Reshaping a minibinder for an ACT domain protein

A glycine, the one amino acid without a side chain, sits midway along a strand of our target, the ACT domain-containing protein ACR of commelinids. That strand and a neighbouring helix form most of the site.

The target sequence, possibly a single domain of the protein: MISLPNIVDVDIATHIEIHDDGPERSLLLVETADRPGLLIDLVKIISDNSVTVQSGEFDTEGLLAKAKFHVSYRGKPLIKSLKDVIVNSLRYYLRRPTTEDASF

The starting binder, of 86 residues: EISIIDIEIEFDDDEKLLELIKEALEEKGFIIPDEQLKLLKKAKLDKPNVLAVKDKNGEPPIIILERLKTEKKNKKAKIRFIIIKQ

A model of the two together, with the target as the first chain:
């Protein structure tokens, strides 16, 4: 018998990678469950951390969203500490259910 | 700050559509850098795309392009520009 709740599957499905892509940018990959306003919210989180979004692609396959962003800080790849900040900020946003904002 | 601009474009092929998108953004005071044009030419406009372009003040806003509707017979596309200022 499968006893795990489906909410855990949504959290497990989230995958975030960021690595340098040449001397002027980093590549940020986000795979997560799709939800309304996802692309706009991802861009706002990145920008709120003073990270420049140079370009991006957003694709959905069923319930899964796949986003790819070229990002930079002051024309350079993100340093490790900033990569960690971005990843943590995205994981925090993506862990929250959509009804949490409606409660407040 | 988010601004939304919807346009309707008639086009014969994807390259012409991209030229018309570029012209529409330029009429609104945005300049698409050459690197962004190369990425947009590779992009599939049936899905949202994110571009970093320059405004008249040299600031780089972020623009999300969404194709809202395509009518096959007339090759018409409704395009939404969602402009997020950084």
């Amino acid at each position: 018998m499968i006893s795990l709740p489906n909410i855990v599957d949504v959290d497990i499905a989230t995958h975030i990678e960021i690595h340098d892509d040449g001397p002027e940018r980093s590549l940020l990959l986000v795979e997560t469950a799709d939800r309304p306003g996802l692309l706009i919210d991802l861009v706002k989180i990145i920008s709120d951390n003073s990270v420049t979004v140079q370009s991006g692609e957003f694709d959905t396959e069923g319930l899964l969203a796949k986003a790819k962003f070229h990002v930079s800080y002051r024309g350079k790849p993100l340093i490790k500490s900033l990569k960690d900040v971005i990843v943590n900020s995205l994981r925090y946003y993506l862990r929250r259910p959509t009804t949490e904002d409606a409660s407040f | 700050e988010i601004s939304i601009i919807d346009i309707e474009i008639e086009f014969d092929d994807d390259e012409k559509l991209l030229e018309l998108i570029k012209e529409a953004l330029e009429e609104k005071g945005f300049i698409i850098p050459d690197e962004q044009l190369k990425l947009l030419k590779k992009a599939k406009l049936d899905k949202p795309n994110v571009l970093a372009v320059k405004d008249k003040n040299g600031e780089p806003p972020i623009i999300i392009l969404e194709r809202l509707k395509t009518e096959k017979k007339n090759k018409k596309a409704k395009i939404r520009f969602i402009i997020i200022k950084q």

Every structure here is predicted, and every verdict on binding is computed from those structures, not measured.

At the start, the binder's second strand runs along target residues Gln54 to Phe58, which include that glycine, Gly56. Its third and fourth strands meet Leu39, Ile40 and Val43 on the target helix. Each candidate carries one replacement and is compared with the baseline, the best design up to that point.

1. How would you characterise the impact of I62A on the bound state? Result: Its predicted stability is about the same, and the baseline stays. Ile62, in the binder's third strand, rests against target Val43 and Val53, whereas alanine only grazes Val43. Meanwhile binder Gln86 picks up target Thr52, which may offset the lost hydrophobic contact.

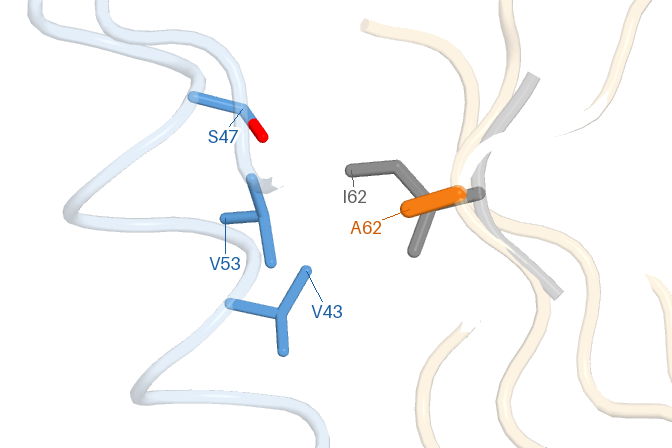
I62A near target Val43, Ser47 and Val53, with the old side chain gray, the new one orange and target residues blue. Here and below, any dashes link polar atoms that lie close in one sampled model; the description keeps to bonds found in a majority of the models.

2. Does the binder bind the target better with V50Q? Result: No, it is predicted to bind far worse, and we keep valine. Val50, in the binder's second strand, lies against target Leu39, Ser55 and Gly56, and its backbone hydrogen-bonds to that of Gly56. With glutamine, no reliable placement emerges. A long, polar side chain probably suits this close, largely nonpolar spot poorly.

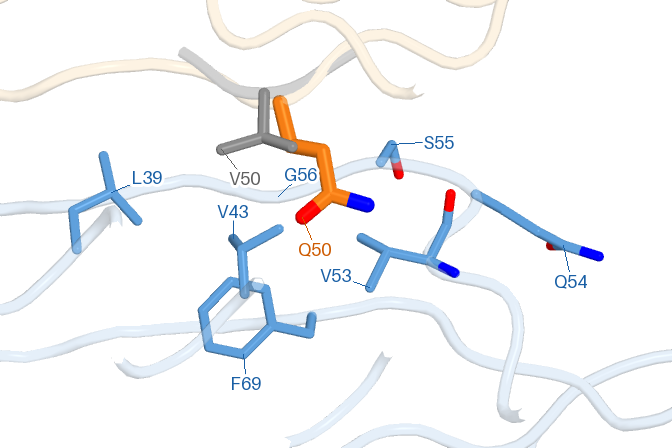
V50Q overlaid on the baseline's pose, near target Leu39, Ser55 and Gly56.

3. Is predicted binding lower or higher after R67P? Result: Higher, and this candidate becomes the baseline. Neither arginine nor proline at this third-strand position keeps in touch with the target. Elsewhere, binder Val50 trades target Ser55 for Val43. Proline restricts the backbone and may adjust how the sheet sits, but the contacts offer no direct explanation.

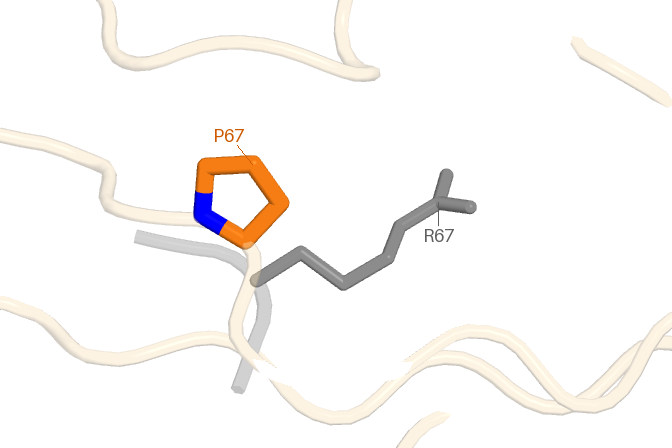
R67P, with no target residue near enough to draw.

4. Now V50I: a good idea or a bad one for binding? Result: A bad one, as predicted binding drops, so Val50 remains. Isoleucine preserves the backbone bond to target Gly56 and the contact with Leu39, but loses Val43 and meets Ser55 and Glu57 instead. Together with glutamine, this suggests there is little room for anything longer than valine, even when it is hydrophobic.

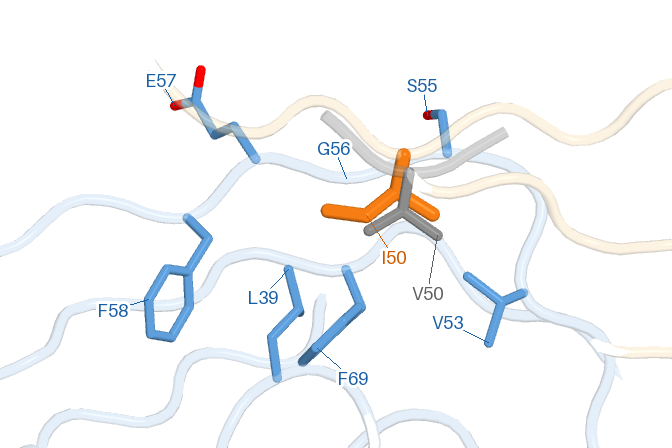
V50I beside target Leu39, Ser55, Gly56 and Glu57.

5. Which way would you expect I64F to shift affinity? Result: Steeply downward in the prediction, and the baseline stands. Ile64, in the binder's third strand, sits against Leu39 and Ile40 of the target helix. With phenylalanine, the complex has no dependable arrangement. The rigid ring is likely too bulky to fit between sheet and helix.

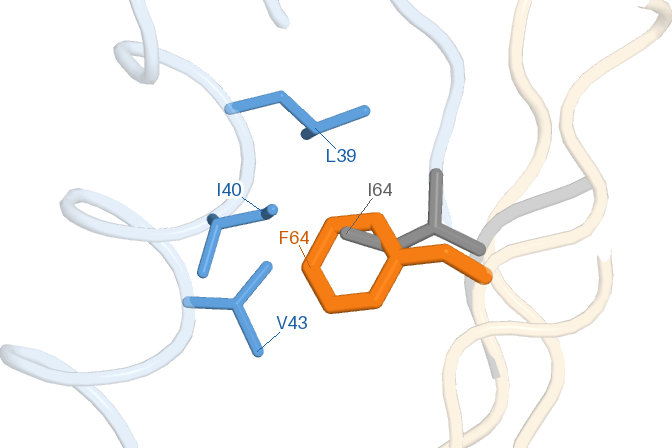
I64F near target Leu39, Ile40 and Val43.

6. Does N49P make this a better binder? Result: No, it is predicted to be a worse one, so asparagine stays. Binder Asn49 only brushes target Gly56 and Glu57, yet with proline the docking becomes uncertain. Proline lacks a backbone NH and tends to distort a sheet, so it may disturb the very strand that pairs with the target.

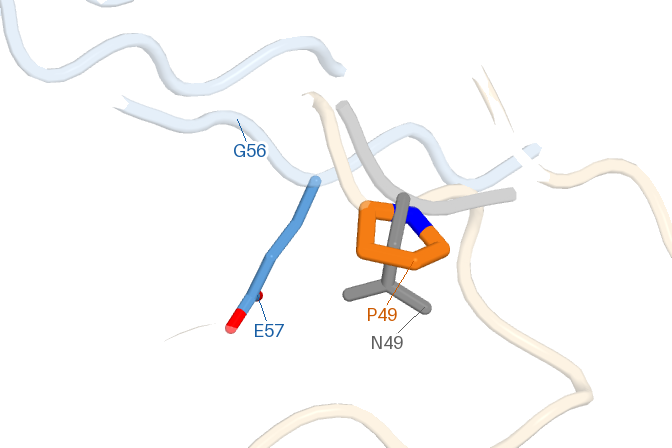
N49P overlaid on the baseline's pose, beside target Gly56 and Glu57.

7. What does I84K do to the bound state? Result: It is predicted to be destabilised, and we retain isoleucine. Ile84, in the binder's fourth strand, contacts target Val43. Lysine instead lies against target Lys44 and hydrogen-bonds to Ser47. Binder Gln86 gains contact with target Thr52 and a hydrogen bond to the Val53 backbone, but binder Val50 loses Val43. The new polar bonds apparently cannot repay the lost hydrophobic cover, and placing lysine beside lysine may add a cost.

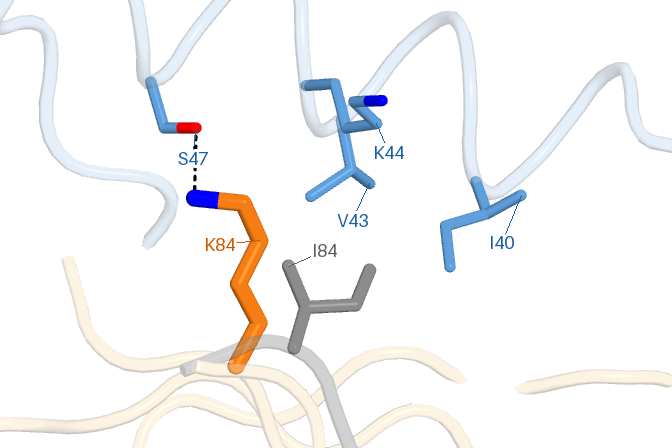
I84K among target Ile40, Val43, Lys44 and Ser47.

8. Is the target bound better with I62F? Result: No, worse by prediction, and the baseline holds. Phenylalanine keeps target Val53 but exchanges Val43 for Thr52. The changes spread: binder Val50 loses Val43, and backbone hydrogen bonds vanish between binder Pro48 and target Phe58, and between binder Ala52 and target Gln54. The ring seems to lever the paired strands out of alignment.

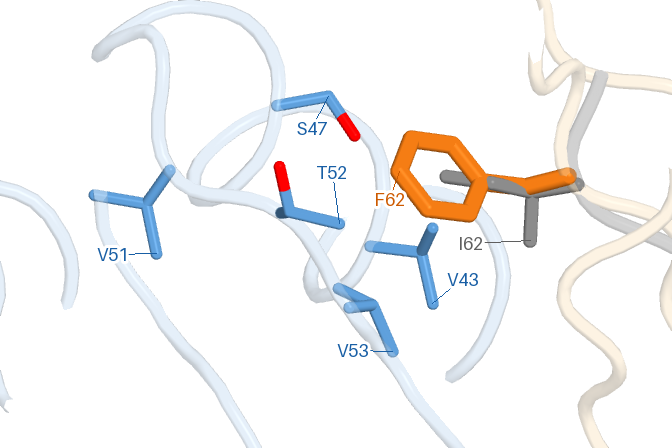
I62F near target Val43, Thr52 and Val53.

9. After A52G, is binding lower or higher? Result: Higher, the prediction says, and the replacement is carried forward. Ala52, in the binder's second strand, both touches target Gln54 and forms a backbone hydrogen bond with it. Glycine keeps only the bond. Removing the methyl group may let the strands settle together more comfortably, though the contacts alone do not establish this.

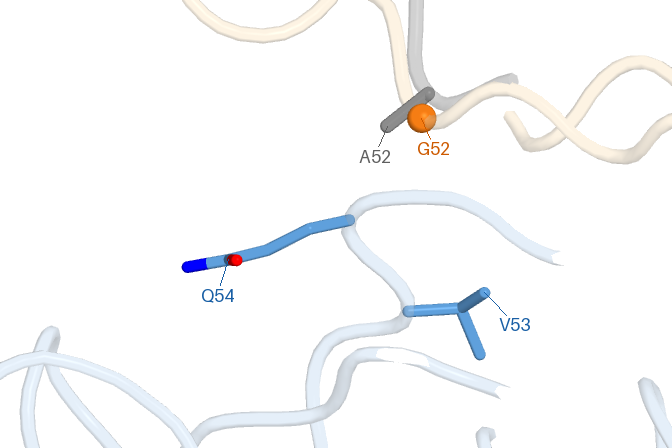
A52G beside target Val53 and Gln54.

10. With Gly52 in the binder, is I64F a good move or a bad one? Result: A bad one, with a large fall in predicted binding, so it is set aside. Ile64 still meets target Leu39 and Ile40, and phenylalanine again leaves the binder without a convincing position. Trimming the neighbouring strand apparently makes no room for the ring.

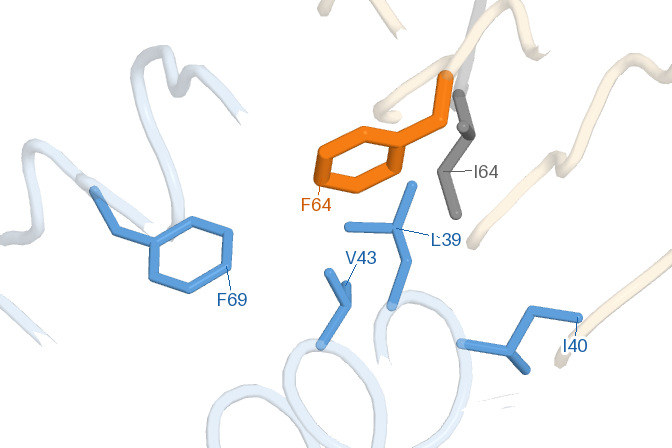
I64F with target Leu39, Ile40, Val43 and Phe69.

11. In which direction does Q86H move affinity? Result: Neither, as predicted affinity is essentially unchanged, and glutamine stays. Gln86, the binder's last residue, touches target Ser47 and hydrogen-bonds to it. Histidine hydrogen-bonds to both Ser47 and Asp48 of the target. At a chain end, where water probably competes for such partners, an extra bond may be worth little.

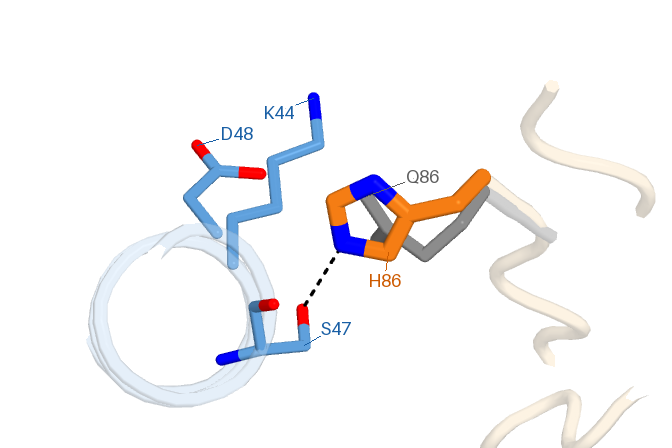
Q86H near target Lys44, Ser47 and Asp48.

12. Does P48I give us a better binder? Result: Yes, according to the prediction, and it becomes the baseline. Both proline and isoleucine, at the start of the binder's second strand, rest on target Phe58 and hydrogen-bond to its backbone. Elsewhere, binder Ile2 and Ile84 take over target Ile40 from binder Ile64, and binder Leu39 reaches target Arg25. Isoleucine favours strands and has the backbone NH that proline lacks, so a more regular strand may seat the whole binder better.

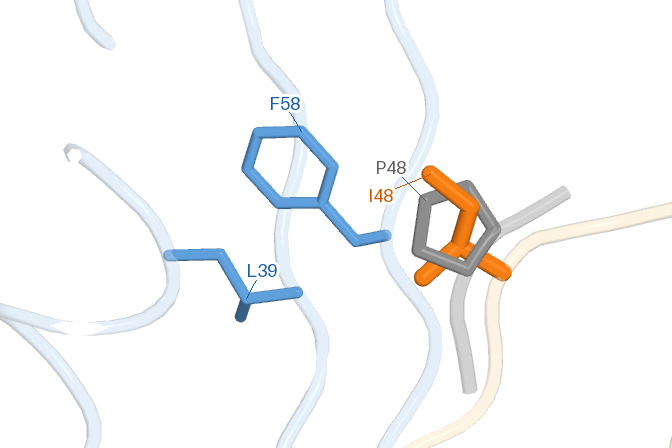
P48I beside target Leu39 and Phe58.

13. How would you describe the effect of I64W on the bound state? Result: It is strongly destabilised in the prediction, and Ile64 is kept. That binder isoleucine now contacts only target Leu39, yet tryptophan yields no trustworthy complex. Its double ring exceeds even phenylalanine in size, which fits the inference that space here is tight.

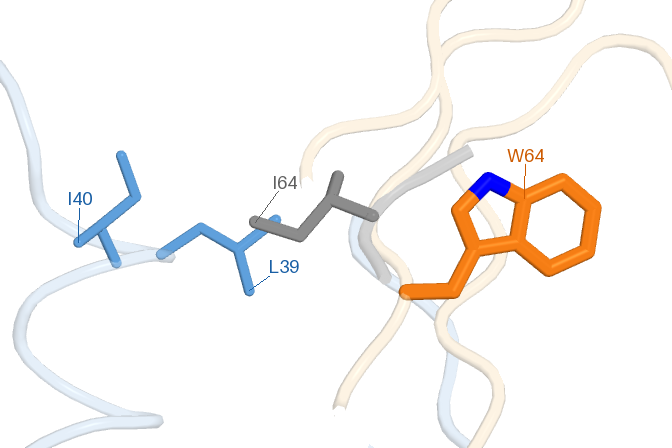
I64W near target Leu39 and Ile40.

14. Does I84L improve binding to the target? Result: No, predicted binding is about the same, and the baseline is unchanged. Binder Ile84 lies on target Ile40, while leucine reaches both Ile40 and Val43. Recalling the lysine candidate, we can infer that hydrophobic character matters more here than the exact branching.

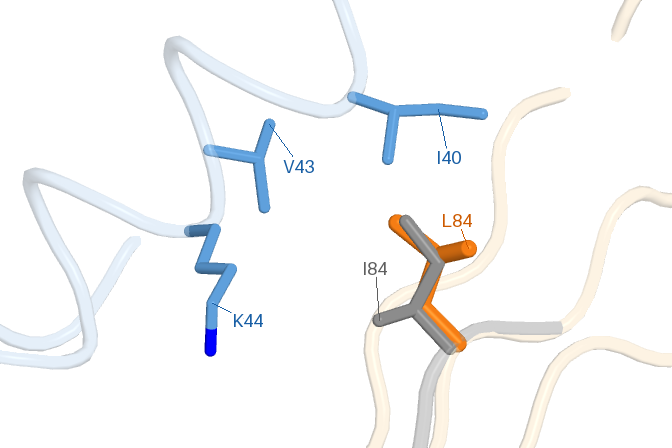
I84L beside target Ile40, Val43 and Lys44.

15. With Ile48 in the binder, does I64F leave binding lower or higher? Result: Much lower, as modelled, so we again keep isoleucine. Its contact with target Leu39 gives way to an interface that cannot be placed with confidence. The same outcome on different baselines suggests that the difficulty lies with the ring itself.

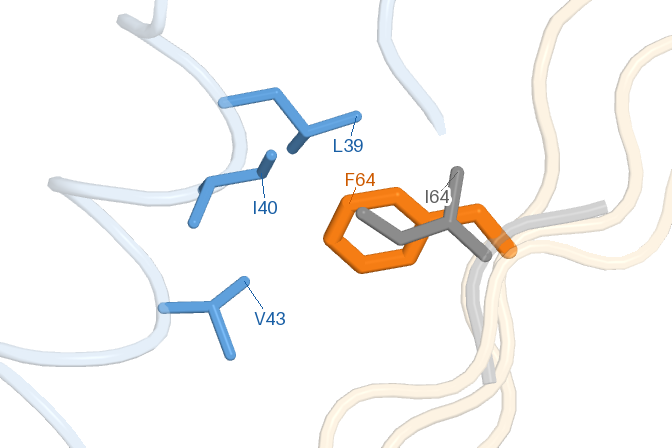
I64F beside target Leu39, Ile40 and Val43.

16. And I62V: helpful or harmful? Result: Very harmful to predicted binding, and the baseline stays. Valine touches target Val43 and Val53, just as binder Ile62 does, so the contacts do not explain the drop. Size alone cannot either, since the still smaller alanine made little difference, albeit on an earlier baseline.

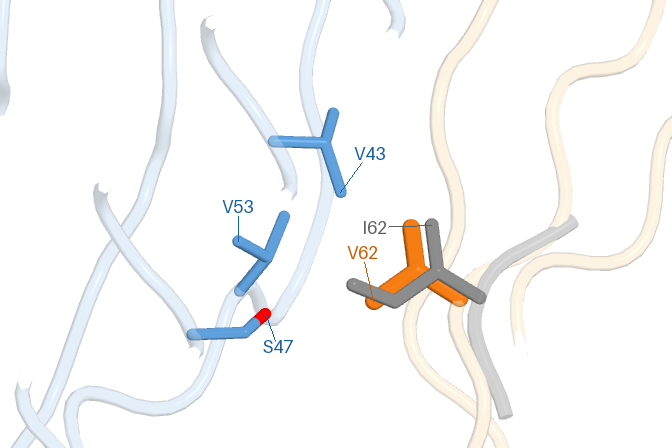
I62V near target Val43, Ser47 and Val53.

17. Where would you expect L40I to send affinity? Result: Sharply downward in the prediction, so leucine remains. Position 40, in the binder's second helix, has no lasting target contact with either residue. Yet binder Leu39 loses target Arg25, and the salt bridge from binder Lys47 to target Asp59 disappears. Isoleucine branches close to the backbone and suits helices less well, so it may displace this helix and the loop that follows.

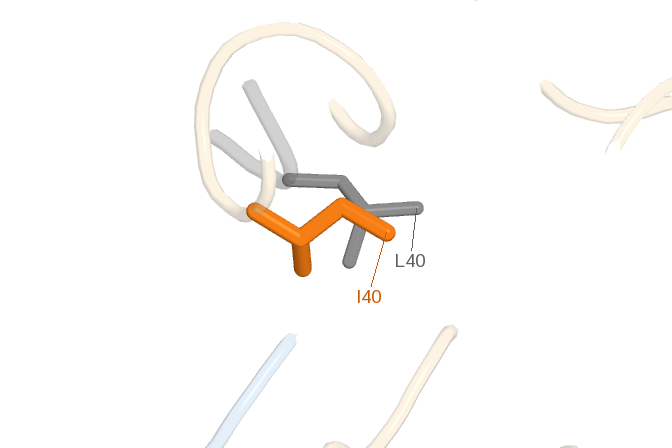
L40I, with no target residue within drawing range.

The best design overall is candidate 12, which carries R67P/A52G/P48I. It is predicted to bind far better than the start, with a confidently modelled interface.

Its sequence: EISIIDIEIEFDDDEKLLELIKEALEEKGFIIPDEQLKLLKKAKLDKINVLGVKDKNGEPPIIILEPLKTEKKNKKAKIRFIIIKQ

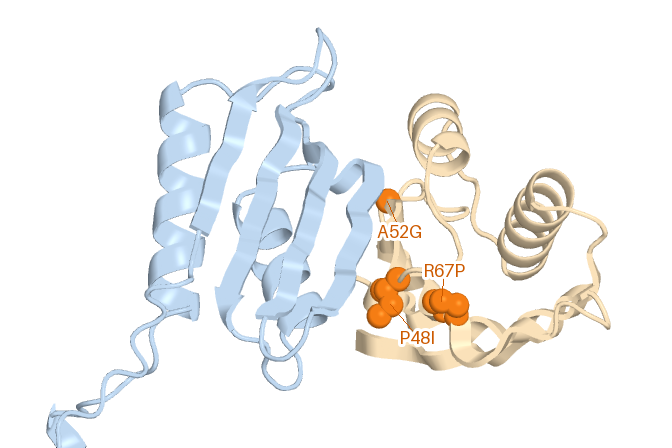
The final complex, with the target pale blue, the binder pale orange and side chains that differ from the start as orange spheres.

What, then, does this target want? The predictions favour a binder strand that pairs with its own, backbone to backbone: binder Ile48 with target Phe58, Val50 with Gly56, and Gly52 with Gln54. They prefer isoleucine to proline at 48, a compact valine at 50, and glycine to alanine at 52.

Over the target's hydrophobic patch, they favour aliphatic side chains: binder Ile64 on target Leu39, Ile62 on Val43 and Val53, and isoleucine or leucine at 84 on Ile40, which binder Ile2 also touches. Around the rim, binder Lys47 and Glu35 form salt bridges with target Asp59 and Arg25 respectively, and binder Leu39 lies against target Arg25, Gln54, Ser55 and His70, though none of these positions is varied. Glutamine or histidine at binder position 86 can hydrogen-bond to target Ser47. Away from the interface, Pro67 and Leu40 are the preferred binder residues.

The predictions disfavour aromatic rings at binder positions 62 and 64, valine at 62, glutamine or isoleucine at 50, proline at 49, lysine at 84 and isoleucine at 40.